Client: The target is an AlpA family transcriptional regulator from Leptospira: MNALATKTSKIKLSSHIRKLFYSPKEFGRILGKSEKTILRWDERGDFPFPRYDFGERSSGWLISDVEKWLNSRASKKDKT

The starting design is an 85-residue minibinder: SEQYEKTRALQAEIKRYFREGRDLSEIGEPVEKLKELAPSLTDRDILYILYMLLQGAKEEGISPELFRRYEADIDRRYEELEARQ

Predicted starting complex, target first:
Amino acid sequence: MNALATKTSKIKLSSHIRKLFYSPKEFGRILGKSEKTILRWDERGDFPFPRYDFGERSSGWLISDVEKWLNSRASKKDKT
Amino acid sequence: SEQYEKTRALQAEIKRYFREGRDLSEIGEPVEKLKELAPSLTDRDILYILYMLLQGAKEEGISPELFRRYEADIDRRYEELEARQ
Repeated sequence: MNALATKTSKIKLSSHIRKLFYSPKEFGRILGKSEKTILRWDERGDFPFPRYDFGERSSGWLISDVEKWLNSRASKKDKT
Repeated sequence: SEQYEKTRALQAEIKRYFREGRDLSEIGEPVEKLKELAPSLTDRDILYILYMLLQGAKEEGISPELFRRYEADIDRRYEELEARQ
């Protein structure tokens, strides 16, 4: 058996991949609202982008969607 | 919302593929549909979503052997993307 020394660092997916989603708590922090308020607004259809649910404790919105939406609001000086 | 239900159905389909032990190459159709619903997703974003769905499937009871196989496959695909720049 030929064991080659692994000099190449193994990139762990969980430690390298950039965060992709804001949680309800994080999105609420951005808007200065509680996570309950954010979830209620989402249920009403107030956001023009979908929520993703991966599991019981894993849901959120794409950071790119939120940032695009916020930039649009900043341009118009809208308040939700 | 209708968009939320569609994304949820696609996510469930992908997790079912994990439970069945199917090769990652076989999930191309649900991945393409997800990209249609969220066109800002990059290939890197897709790999992250697959990793998150794999974690959810682990919570739902897929074997540690299947989890390790999928984790390695996703990690390899991520390395290939990074090599392309």

Where does it sit?

Consultant: Binder helix 1 lies along target residues Pro50 to Phe54. Helix 3 covers target Ile17, Leu20, Phe21 and Phe54, and helix 4 meets target Leu13 and His16. Every structure and binding outcome here is a computed prediction, not a measurement. Residues are the binder's unless I call them the target's.

Client: What is the net effect of Ile49Ser in the first trial?

Consultant: A net loss in predicted binding. Ile49, in helix 3, rests against target Phe21, and with serine the binder has no reliable placement. A small polar side chain probably leaves that ring poorly covered. The starting sequence remains the working design.

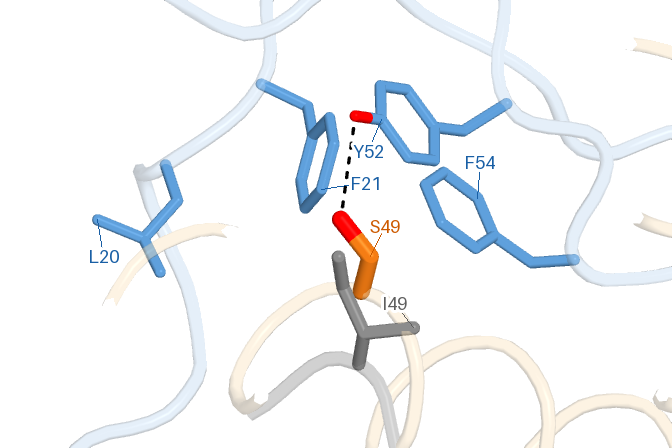
Ile49Ser, with the old side chain gray, the new one orange, and target residues including Leu20 and Phe21 blue. Dashes in these pictures mark polar contacts in a single prediction; some don't hold up in repeat predictions, and the text doesn't count them.

Client: How does Tyr78Phe affect binding strength?

Consultant: Predicted strength is essentially unaffected, so Tyr78 stays. This helix 4 tyrosine touches target Leu13 and hydrogen-bonds to target His16. Phenylalanine lacks the hydroxyl and leans on target Ile17 instead, which may compensate.

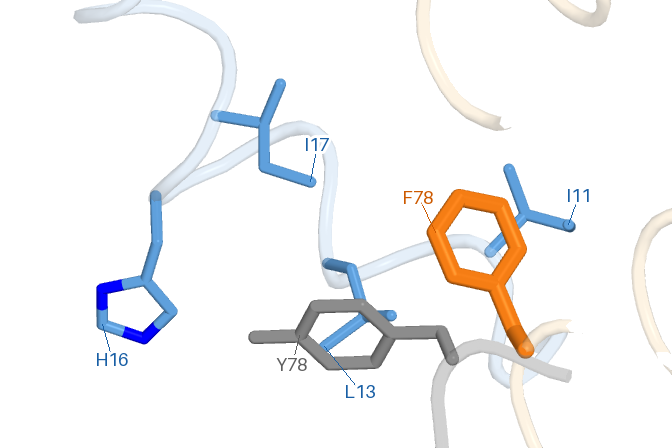
Tyr78Phe beside target Leu13, His16 and Ile17.

Client: Is Glu79Ala a better binder than the working design?

Consultant: No, they are predicted to be on par. Glu79, in helix 4, only grazes target Lys10, and alanine makes no lasting contact, so there seems little to lose. Glu79 stays.

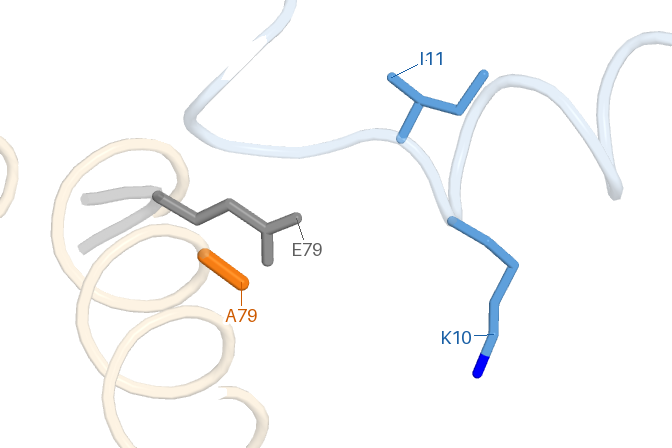
Glu79Ala near target Lys10 and Ile11.

Client: What is the net effect of Leu53Phe?

Consultant: A net gain in predicted binding, and it joins the working design. Both side chains reach from helix 3 to target Phe54, but a broad aromatic ring may fit against it better.

Helix 1 also adjusts. Tyr4 gains a hydrogen bond to target Asp42, Gln11 gains one to the backbone of target Arg51, and Lys15 switches from the backbone of target Phe54 to that of target Asp53. Some packing against target Pro50 and Arg51 is lost.

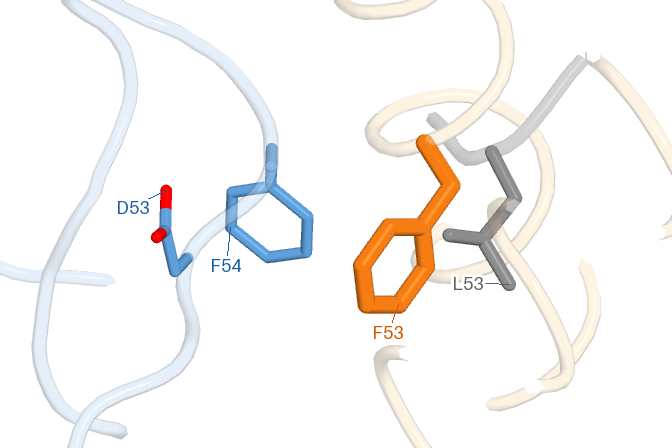
Leu53Phe beside target Asp53 and Phe54.

Client: What does Phe53Leu + Asp75Glu + Tyr78Phe + Glu82Phe do to binding strength?

Consultant: Predicted strength decreases, and the set is dropped. Glu75 and Phe78 lie against target Leu13, and Phe82 newly reaches target His16. Leu53 still meets target Phe54, but Tyr4 loses its bond to target Asp42, and Lys15 its bonds to target Asp53. Undoing the previous gain is a plausible cause, though four simultaneous mutations leave that open.

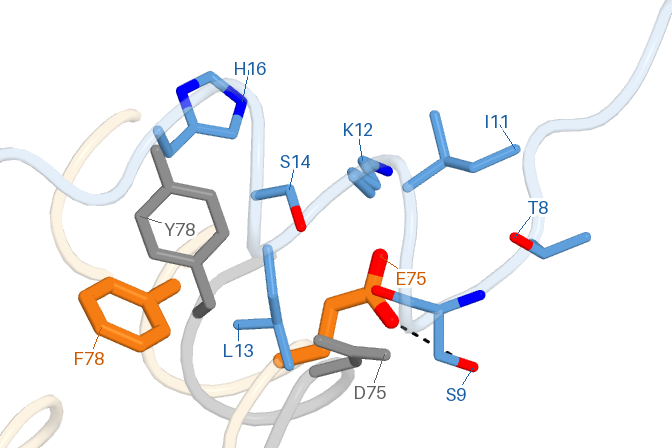
Asp75Glu + Tyr78Phe near target Lys12, Leu13 and His16.

Client: Does Asp75Glu alone make a better binder?

Consultant: No, the predictions are about level, so Asp75 stays. Either acid only skims the target around its Leu13. Elsewhere, helix 1 gains packing on target Phe49 and Tyr52 but loses the bond to target Asp42.

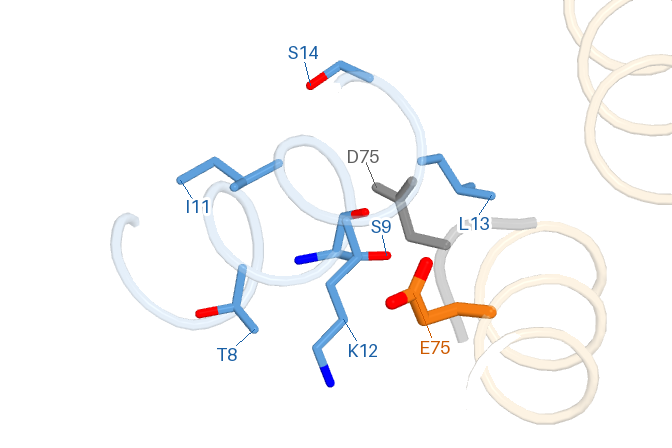
Asp75Glu near target Thr8, Ser9 and Leu13.

Client: What is the net result of Met52Phe?

Consultant: A net loss in modelled binding, so Met52 stays. From helix 3, methionine contacts target Phe54, whereas phenylalanine meets target Ile17, Leu20 and Phe21. The binder shifts, and Gln11 loses its hold on target Arg51 and Tyr52. A rigid ring may fit this space less easily than a flexible chain.

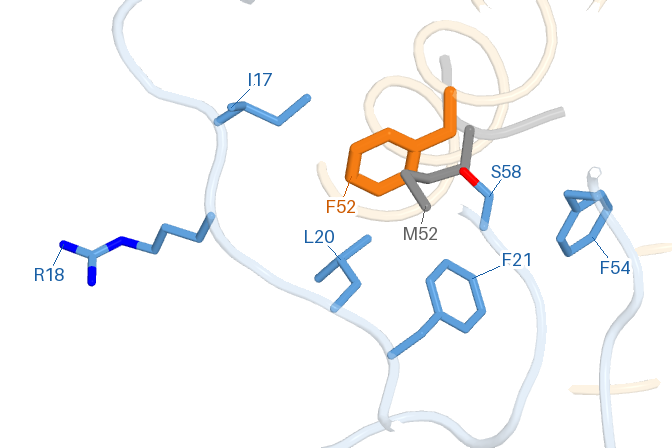
Met52Phe among target Ile17, Leu20, Phe21 and Phe54.

Client: What impact does Tyr4Arg have?

Consultant: Predicted binding strength increases, and Arg4 is carried forward. Tyrosine offers a hydrogen bond to target Asp42. Arginine forms a salt bridge with it, hydrogen-bonds to the backbone of target Asp42, Phe47 and Phe49, and lies against target Phe49 and Pro50. Its positive tip, rich in hydrogen-bond donors, probably suits this cluster of oxygens.

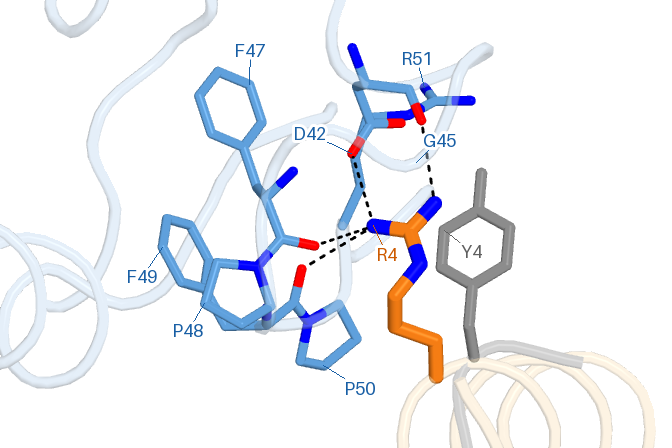
Tyr4Arg beside target Asp42, Phe47, Phe49 and Pro50.

Client: Does Leu34Pro + Asp45Gln + Ile49Tyr + Tyr51Phe improve on the working design?

Consultant: No, it is predicted to be a poorer binder and is set aside. Position 34 lets go of target Tyr52, and position 49 of target Phe21. Position 45 trades a salt bridge with target Arg18 for a hydrogen bond to target Tyr52. The binder moves, with Phe51 extending its packing beyond target Leu13. Proline may disturb helix 2, but no single mutation can be blamed.

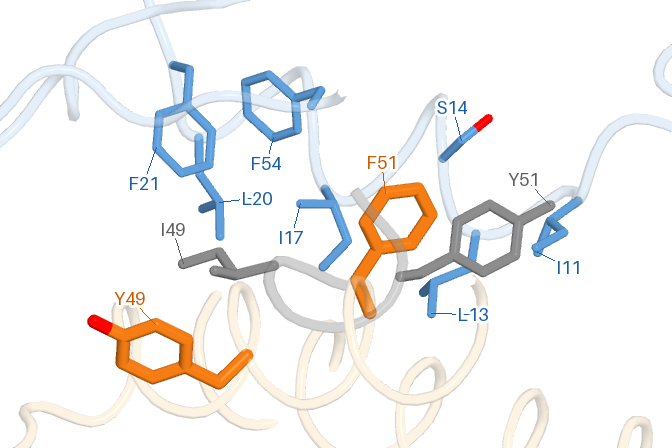
Tyr51Phe + Ile49Tyr among target Leu13, Ile17, Phe21 and Phe54.

Client: What is the net effect of Ala38Arg?

Consultant: No net effect is predicted, so Ala38 stays. This loop alanine brushes target Tyr52 and Leu62, while arginine forms a salt bridge with target Asp65. Leu34 meanwhile leaves target Tyr52 and Ser40 loses a hydrogen bond to target Ser64, perhaps cancelling the benefit.

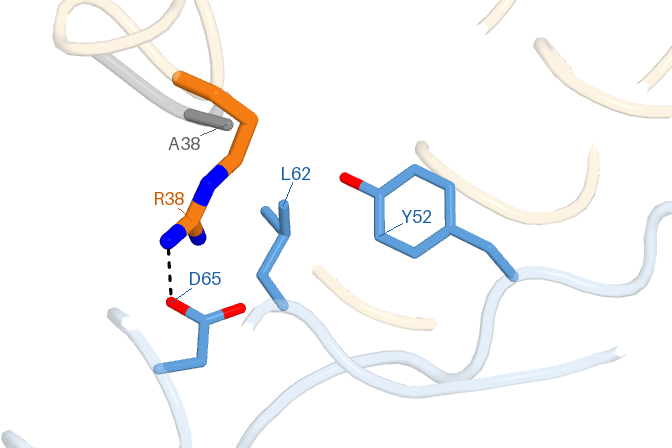
Ala38Arg near target Tyr52, Leu62 and Asp65.

Client: How does binding strength respond to Arg4Gln + Leu41Phe + Glu59Thr + Glu79Leu?

Consultant: It is predicted to decrease, so none is kept. Gln4 retains backbone bonds to target Phe47 and Phe49 but loses both links to target Asp42. In the loop, Phe41 covers target Leu62 as leucine does, and positions 59 and 79 hardly engage the target either way. The missing charge at position 4 is a reasonable suspect, though this trial does not isolate it.

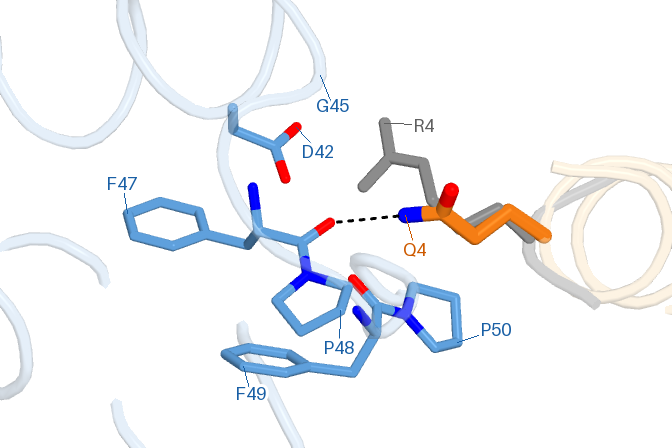
Arg4Gln beside target Asp42, Phe47 and Phe49.

Client: Is Gln11Val + Arg44Tyr + Met52Ala + Phe53Val a better binder?

Consultant: No, it is expected to be poorer, and the working design stands. Valine cannot reproduce Gln11's side-chain hydrogen bonds to the backbone of target Arg51 and Asp53. The binder repositions, with Val11, Ala52 and Val53 all touching target Phe54, while position 44 remains peripheral. Lost bonds and smaller side chains may both contribute.

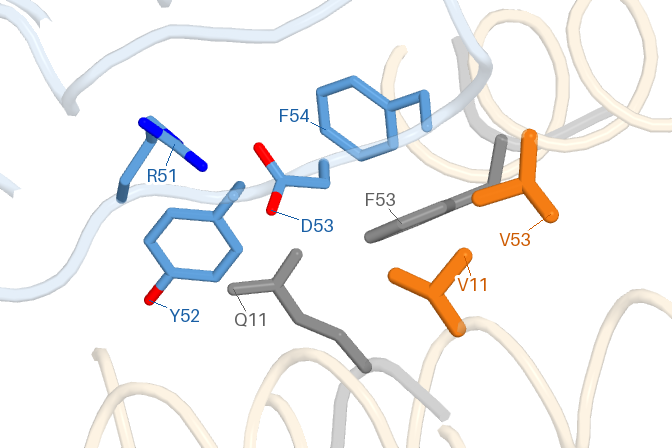
Gln11Val + Phe53Val along target Arg51, Tyr52, Asp53 and Phe54.

Client: What is the net result of Val31Gly?

Consultant: A net gain in predicted binding, so Gly31 is adopted. Neither residue at this helix 2 position keeps contact with the target. Elsewhere, the Ser40 backbone gains a hydrogen bond to target Arg18, and Ile49 reaches target Leu20. Removing the side chain might let the helices settle differently, but the contacts do not establish why it helps.

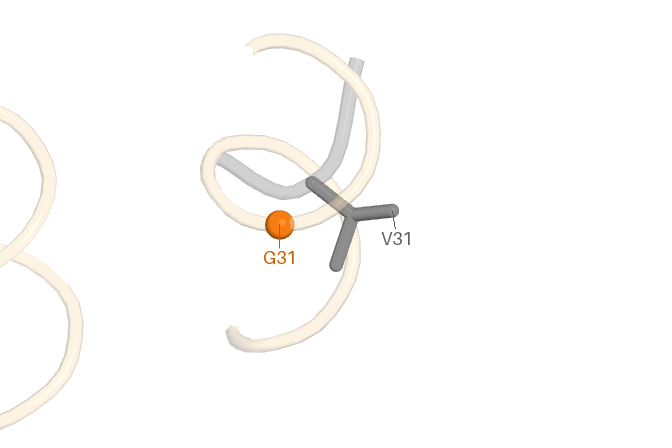
Val31Gly, with no target residue close enough to be drawn.

Client: What impact does Tyr48Ala have?

Consultant: Modelled binding strength decreases, so Tyr48 stays. Its ring extends from helix 3 to target His16, whereas alanine touches target Ile17. Leu34 parts from target Tyr52, and Ser40 loses its bonds to target Arg18 and Ser64. The ring's bulk may help support this arrangement.

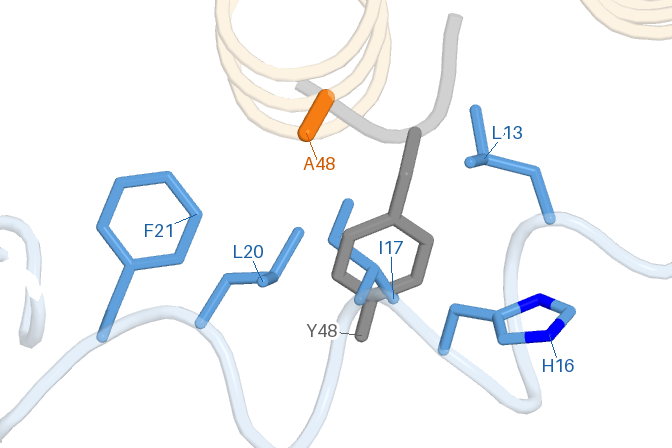
Tyr48Ala near target His16, Ile17 and Phe21.

Client: Does Phe53Leu alone make a better binder?

Consultant: No, a far poorer one by prediction, so Phe53 is retained. Leucine still touches target Phe54, but Leu34 loses target Tyr52, and Ser40 and Asp45 lose contacts with target Arg18. Together with the earlier gain from Leu53Phe, this suggests that the ring helps seat the wider interface.

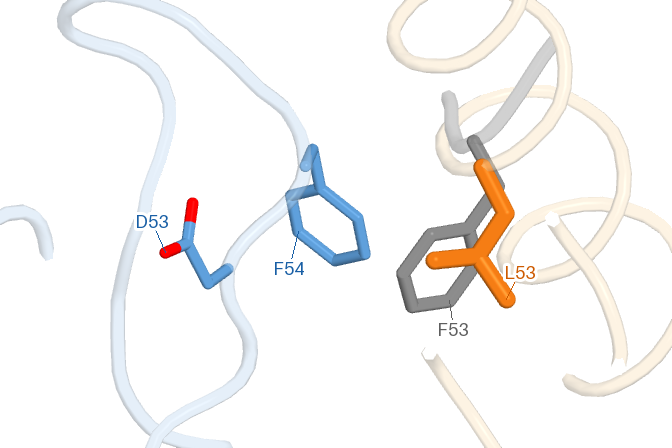
Phe53Leu beside target Asp53 and Phe54.

Client: What is the net effect of Thr7Ser + Tyr48Ala + Asp75Ile + Glu79Arg?

Consultant: A net gain in predicted binding, and all four are kept. Ile75 replaces aspartate's hydrogen bonds to target Ser9 and Leu13 with packing against target Lys10 and Leu13. Ser7 gives up most of threonine's contact with target Pro50 and Tyr52, and Arg79 only grazes target Ser9 and Lys10.

The binder shifts, bringing Ala48 onto target Phe21 and Ile49 onto target Tyr52, while Arg4 loses its bond to target Phe49. Since Tyr48Ala alone is unfavorable, its companions apparently offset or change its effect, but none can be credited individually.

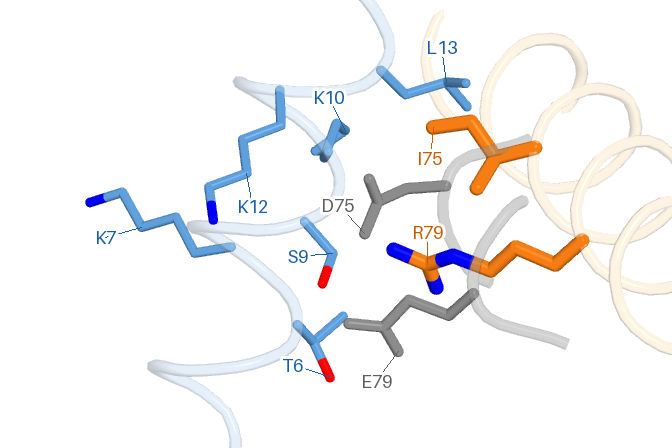
Asp75Ile + Glu79Arg near target Ser9, Lys10 and Leu13.

Client: Which design is best overall?

Consultant: The one carrying Tyr4Arg + Thr7Ser + Val31Gly + Tyr48Ala + Leu53Phe + Asp75Ile + Glu79Arg. It is predicted to bind far better than the start, with a confidently modelled interface. Its sequence is: SEQREKSRALQAEIKRYFREGRDLSEIGEPGEKLKELAPSLTDRDILAILYMFLQGAKEEGISPELFRRYEADIIRRYRELEARQ

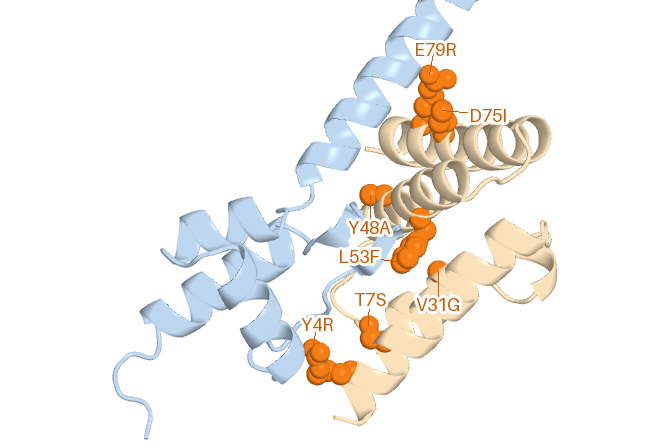
The final complex, with the target pale blue, the binder pale orange, and side chains that differ from the start as orange spheres.

Client: What does this target want from a binder?

Consultant: The predictions favor polar anchors beside a hydrophobic center. On helix 1, that means positive Arg4 against target Asp42, and hydrogen-bond donors Gln11 and Lys15 along the backbone of target Arg51 and Asp53. Arg8 adds a salt bridge with target Glu43.

On helix 3, they favor aromatic Phe53 against target Phe54, flexible Met52 among target Ile17, Phe21 and Phe54, and nonpolar Ile49 on target Phe21. On helix 4, Ile75 and Tyr78 cover target Leu13. Gly31 seems to help indirectly, while Ile75 and Ala48 have support only within their combination.

They argue against leucine at 53, serine at 49, phenylalanine at 52, or shrinking Tyr48 to alanine on its own. Charge changes at the rim, such as Ala38Arg or Glu79Ala, bring no predicted benefit.